Q: The target is Methyltransferase type 11 from Sulfobacillus.

Target sequence: MLHGGSSGFWSKEQLQRLTTVDREKWMPREPVLTALHPEPGEQLADIGAGLGWLTFPLAQRVGTEGRVWAIEPSPDATDALRAEARSLPQIQVLTTVAESLTLPDASLDGVLWHTVYLAIQDVPTAMTETYRVLKPGGRWLIVDWKSIDTPMGPPLARRQPPEAVLPRALAVGFRLVRHVNPGPVTWGLLFEKPQSEEA

Starting binder: RPWEIEDYPEFNRRFDELVEKYEDSDDPDGLLRELVKVAKEIIKDIDDELFKLNLLDDIRIGMLVYYAFRGEPFNKEKLKEVDDEV

A model of the two together, with the target as the first chain:
Amino acid sequence: MLHGGSSGFWSKEQLQRLTTVDREKWMPREPVLTALHPEPGEQLADIGAGLGWLTFPLAQRVGTEGRVWAIEPSPDATDALRAEARSLPQIQVLTTVAESLTLPDASLDGVLWHTVYLAIQDVPTAMTETYRVLKPGGRWLIVDWKSIDTPMGPPLARRQPPEAVLPRALAVGFRLVRHVNPGPVTWGLLFEKPQSEEA
Amino acid sequence: RPWEIEDYPEFNRRFDELVEKYEDSDDPDGLLRELVKVAKEIIKDIDDELFKLNLLDDIRIGMLVYYAFRGEPFNKEKLKEVDDEV
């Protein structure tokens, strides 16, 4: 955290560059993209999109024939994201929460939850919403902070390990595909919504 | 395999061998004890503390996933109990 006073010793651009370098080091995007495996033309949702850290690379992978729904409850963040995404028509920004996606049933190929778990107030409802919007055979990747001592991130006591997540996801109806190692400070679990015959 | 640890093929091979060894075992903690020993062997020469902790956590998650597929609950406390015995 930069501490040179709130008076702005660092420019906005300098702060943004420093934050981006640190985040890429500790939470690299490429392993997340590899695990989710977005394909051209796919329909995806980025839950807790913030300022688009994963939204933009997802948009590049699905291309202009695809779609990335950036779900973010902060109006300030979604205003900034919409402005930054003006030239990328595949990015659509929704100012809403994970518990209410306002997307049609069975409309998405994939859903990403990246470092959003602690911000969700009603996890069972959010998981049910993710299940609802996924096509049969669609995938859900969840990535969040490991319960180990890391140089950044939320307090260790607040973090939720995969033991707290996995049973809830299975109870909703997801099938676990595999665990994923998305970086040095995060864990990942890849799920699939079963084909309708299996349900 | 849903419990496989990406980029660690030797651990995954040893995991599979131990699963087969304990397939019909009357020792419910035997597989877990052996996997803890494999984990300790893997990390013994790792100097980077964060990398070591990250790798151990990935191994624990793999065990979590495996026992979930068997319908047998597993958690972090169980791993510690077995680790203390080894």

A: All structures and binding effects here come from computation, not from experiment.

Q: The first candidate makes the binder edits I61M, in helix 3, and N75V, in a loop. What happens?

A: The starting binder has no reliable placement, so neither old residue has known contacts. The prediction is about level, and the start remains the running best. Met61 lies against the target's Pro162, His179, Trp187 and Leu189, while Val75 makes no lasting contact.

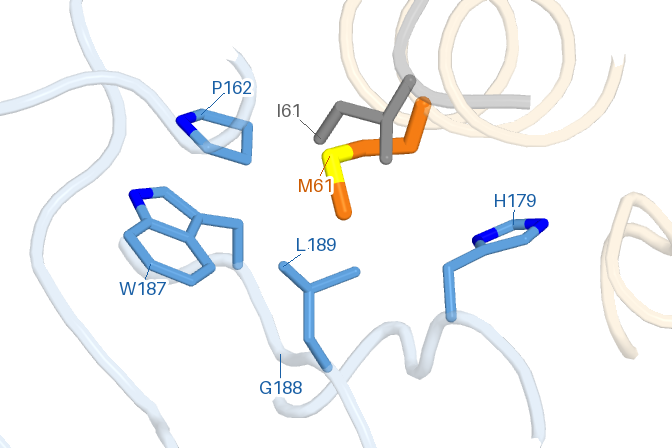
I61M near Pro162, His179, Trp187 and Leu189, with the old side chain gray, the new one orange and target residues blue. Each close-up shows one of several predicted models, with close polar atoms joined by dashes; the text goes by what most predictions agree on, which may be fewer bonds.

Q: What about L64F, in helix 3?

A: Leu64 likewise has no known partners. The edit is expected to enhance affinity greatly and becomes the running best. Phe64 rests on the target's Glu163 and Leu166, where its broad ring may bury enough surface to settle the binder.

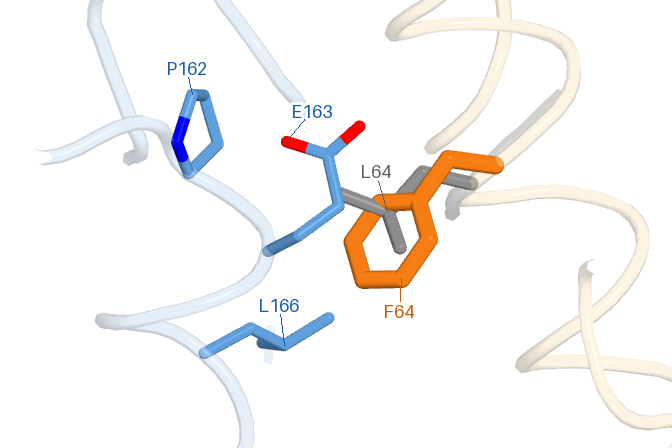
L64F beside target Pro162, Glu163 and Leu166.

Q: And N54Y, in the same helix?

A: Asn54 touches the target's Lys146 and Pro184 and hydrogen-bonds with Lys146, Asn181, Gly183 and Pro184. The candidate scores far below the running best. It cannot be placed reliably, perhaps because tyrosine cannot reproduce that compact polar network.

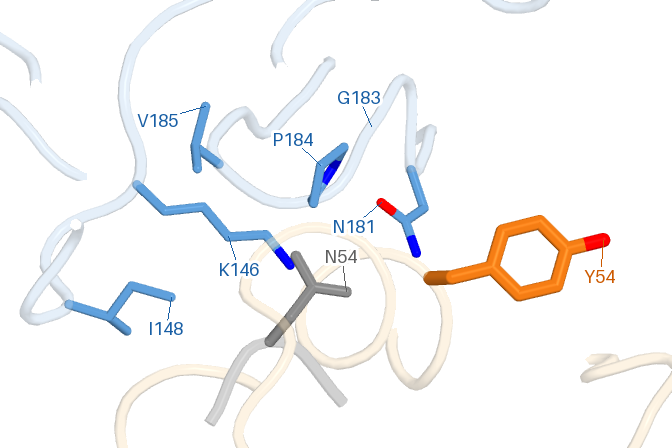
N54Y overlaid on the earlier pose, near target Lys146, Asn181 and Pro184.

Q: Suppose N54Y comes with F15H, in helix 1?

A: Phe15 has no stable partner, and Asn54 holds the network just described. This pair comes out far behind in the prediction. Tyr54 reaches the target's Trp26, Ile148, Pro184 and Val185, but His15 finds nothing, and the binder's Glu6 loses its hydrogen bond to target Asn181. The new packing apparently does not repay the lost bonds.

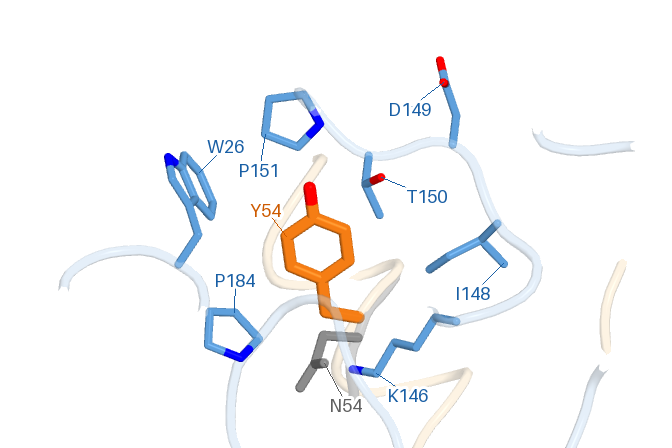
N54Y among target Trp26, Lys146, Ile148 and Pro184.

Q: How do L50I and F64I fare, both in helix 3?

A: Leu50 touches the target's Trp26, and Phe64 covers Glu163 and Leu166. Together they are expected to reduce affinity sharply. No dependable pose emerges. Losing the ring at 64 is a plausible cause, though neither edit is tested alone.

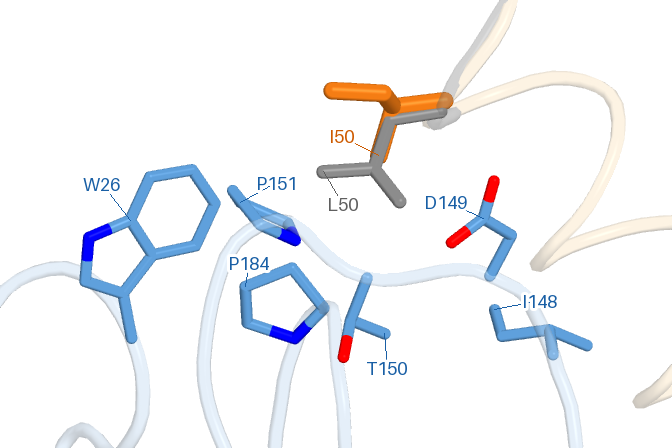
L50I overlaid on the earlier pose, near target Trp26 and Ile148.

Q: What of E4Q, in the opening loop, with R60K, in helix 3?

A: Glu4 hydrogen-bonds through its backbone to the target's His179, and Arg60 forms a salt bridge with Glu163. The candidate scores far below the running best. Its placement is uncertain, and the old contacts do not explain why such conservative edits cost so much.

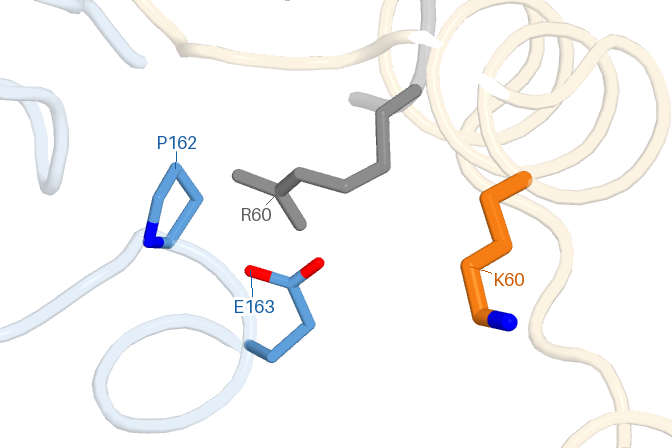
R60K overlaid on the earlier pose, beside target Pro162 and Glu163.

Q: And R60Y alone?

A: This gives up Arg60's salt bridge to target Glu163. It comes out ahead in the prediction and becomes the running best. Tyr60 has no consistent contact, so the benefit may be indirect. The binder's Asp57 replaces Asp58 as the partner of target Lys146, and binder Lys76 meets Glu163, although Glu6 and Asp58 lose their bonds to target Asn181.

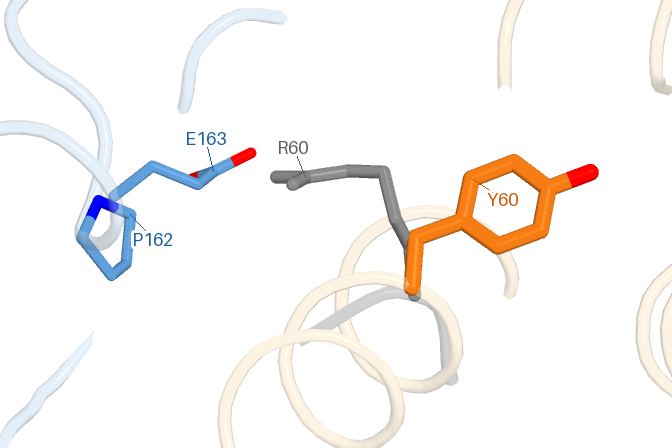
R60Y beside target Pro162 and Glu163.

Q: What do F15H and N54Y do on this running best?

A: Phe15 still has no partner, and Asn54 still bonds with the target's Lys146, Asn181, Gly183 and Pro184. The pair is expected to enhance affinity greatly and is carried forward. His15 hydrogen-bonds to target Asn181. Tyr54 nestles among Trp26, Ile148, Thr150, Pro184 and Val185, bonding to Asp149's backbone and keeping its own backbone bond to Lys146.

The binder shifts: its Trp3 gains target Lys25 and Trp26, while its Pro2 and Glu6 leave the strand running from Leu176 to His179. The same pair fared badly with Arg60, so Tyr60 seems to permit this arrangement.

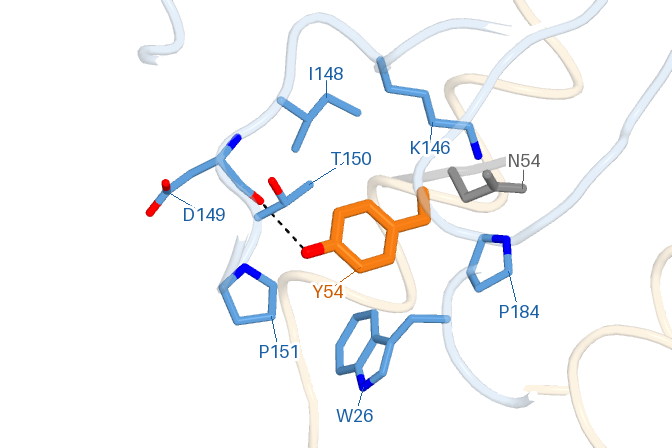
N54Y among target Trp26, Ile148, Asp149, Thr150 and Pro184.

Q: How does I61Y fare?

A: Ile61 sits against the target's Pro162, His179 and Trp187. The candidate scores far below the running best. Tyr61 leaves Trp187, reaches Pro161 and hydrogen-bonds to Glu163, which the binder's Tyr60 had come to hold and now loses. The ring is probably too bulky here and competes with its neighbor.

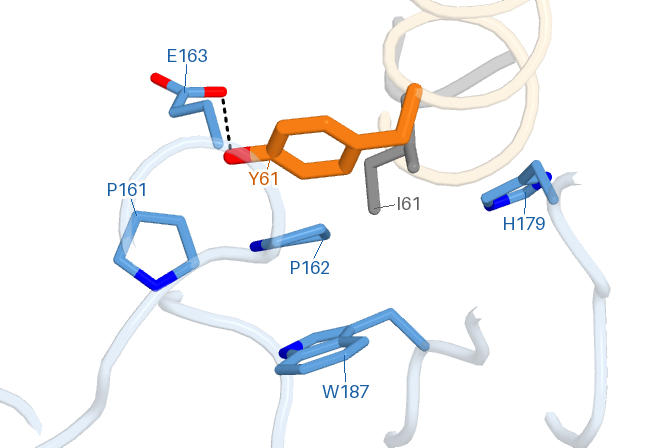
I61Y near target Pro161, Pro162, Glu163, His179 and Trp187.

Q: And I61V?

A: This trims the same isoleucine, between target Pro162, His179 and Trp187. Predicted affinity is essentially unchanged, and Ile61 stays. Val61 keeps Pro162 and His179, suggesting that reaching Trp187 is dispensable.

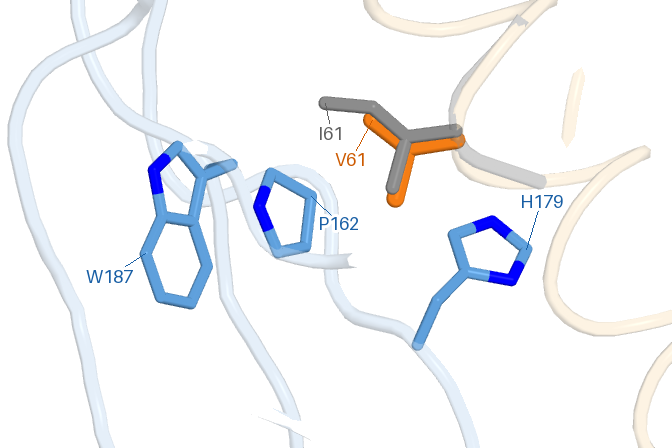
I61V beside target Pro162, His179 and Trp187.

Q: What about Y54R with D58E, both in helix 3?

A: Tyr54 fills the patch around the target's Trp26 and Ile148, while Asp58, again salt-bridged to Lys146, touches Asn181. The pair comes out far behind in the prediction. The model finds no trustworthy placement. Arginine may suit that largely nonpolar patch poorly, or glutamate may be too long.

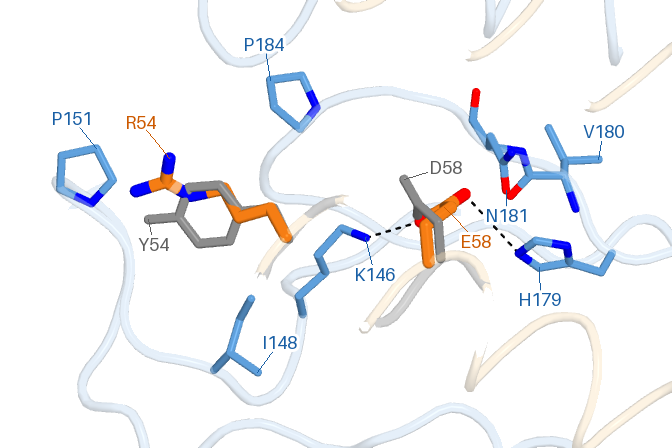
Y54R and D58E near target Lys146, Ile148, Asn181 and Pro184.

Q: Take Y8F and H15F, in helix 1. What follows?

A: Tyr8 lies on the target's Gly183 and Pro184, hydrogen-bonding to Gly183's backbone, and His15 bonds to Asn181. The edits are expected to reduce affinity substantially. Neither phenylalanine holds a contact, and the binder shifts, with Trp3 letting go and Pro2 and Glu6 regaining their former strand. The polar groups likely help fix the pose, though their shares cannot be separated.

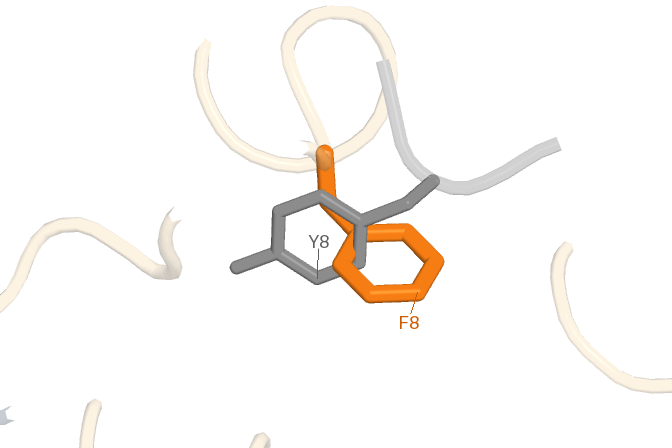
Y8F with the old binder overlaid on the new pose, and no target residue near enough to draw.

Q: And H15N with F69M, the latter in helix 3?

A: His15 bonds to the target's Asn181, and Phe69 leans on Leu176. This candidate scores far below the running best. Its pose is unresolved. Asparagine may be too short, or flexible methionine a poor substitute for the ring.

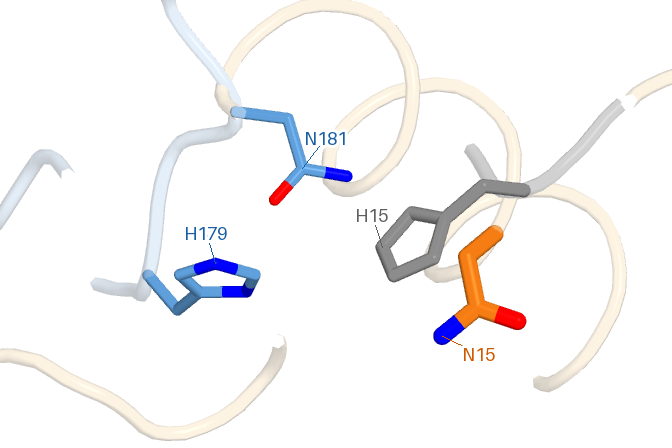
H15N overlaid on the earlier pose, near target His179 and Asn181.

Q: What does Y54W do?

A: Tyr54 combines packing around target Trp26 and Ile148 with a bond to Asp149's backbone. Tryptophan comes out far behind in the prediction. No convincing pose remains, possibly because it is wider and lacks the hydroxyl.

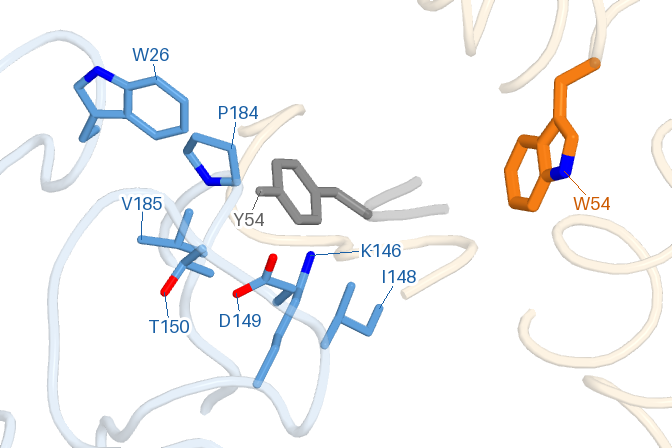
Y54W overlaid on the earlier pose, among target Trp26, Ile148, Asp149 and Pro184.

Q: How about E4R?

A: Glu4 only grazes the target's Lys25. The edit is expected to reduce affinity markedly. Arg4 finds no lasting partner, the binder moves, and its Ile5 loses target Glu24. Repulsion from Lys25 could contribute, but the contacts hardly explain so large an effect.

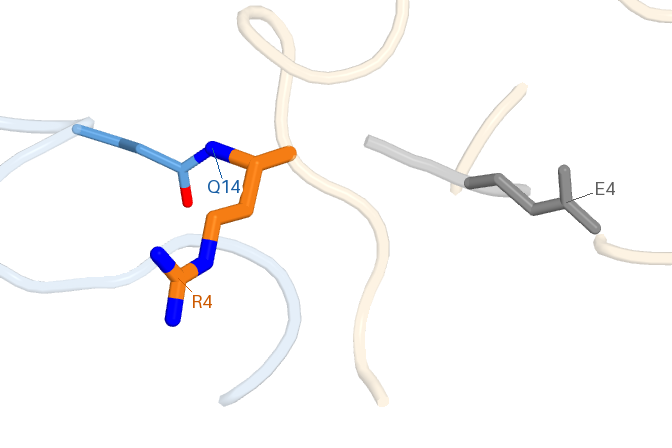
E4R with the old binder overlaid on the new pose, near target Gln14.

Q: And D58F?

A: Asp58 pairs with the target's Lys146 and touches Asn181. The candidate scores far below the running best. Phe58 meets His179 and Asn181, but the pose shifts, parting binder Ile5, His15 and Leu53 from target Glu24, Asn181 and Ile148, respectively. Replacing a salt bridge with bulk probably unseats the interface.

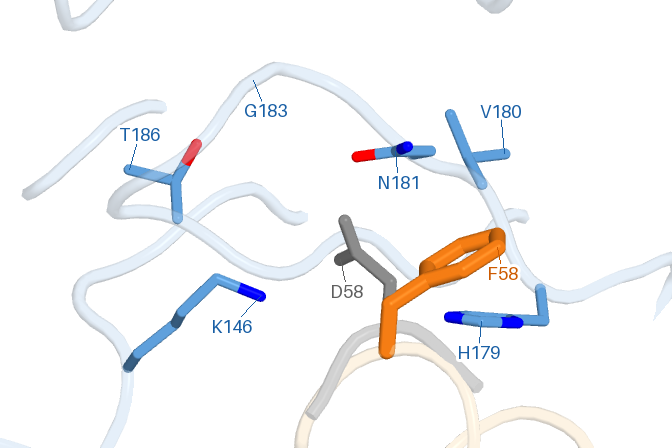
D58F near target Lys146, His179 and Asn181.

Q: Which design is best overall?

A: The one carrying F15H, N54Y, R60Y and L64F. It has a confidently modelled interface and scores far above the start.

Final binder: RPWEIEDYPEFNRRHDELVEKYEDSDDPDGLLRELVKVAKEIIKDIDDELFKLYLLDDIYIGMFVYYAFRGEPFNKEKLKEVDDEV

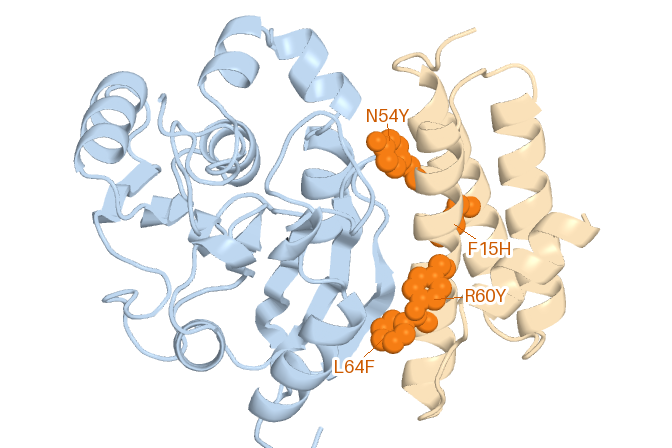
The final complex, target pale blue and binder pale orange, with side chains that differ from the start as orange spheres.

Q: What does this target want from a binder?

A: The predictions favor an interface centered on the binder's helix 3. Phe64 supplies a ring against target Glu163 and Leu166, and Tyr60 bonds to Glu163. Position 61 suits a modest aliphatic residue against Pro162 and His179, with Val65 and Phe69 covering Leu176. Tyr54 fits the patch around Trp26 and Ile148, but is favored only in the company of His15 and Tyr60.

Polar anchors complete the predicted fit: binder Asp58 to target Lys146, Asn12 and His15 to Asn181, and Tyr8 to Gly183. In the opening loop, Trp3 and Ile5 cover the target's Glu24 to Trp26.

The predictions argue against tryptophan at 54, tyrosine at 61, phenylalanine at 58, arginine at 4, and stripping the polar groups from 8 and 15 together.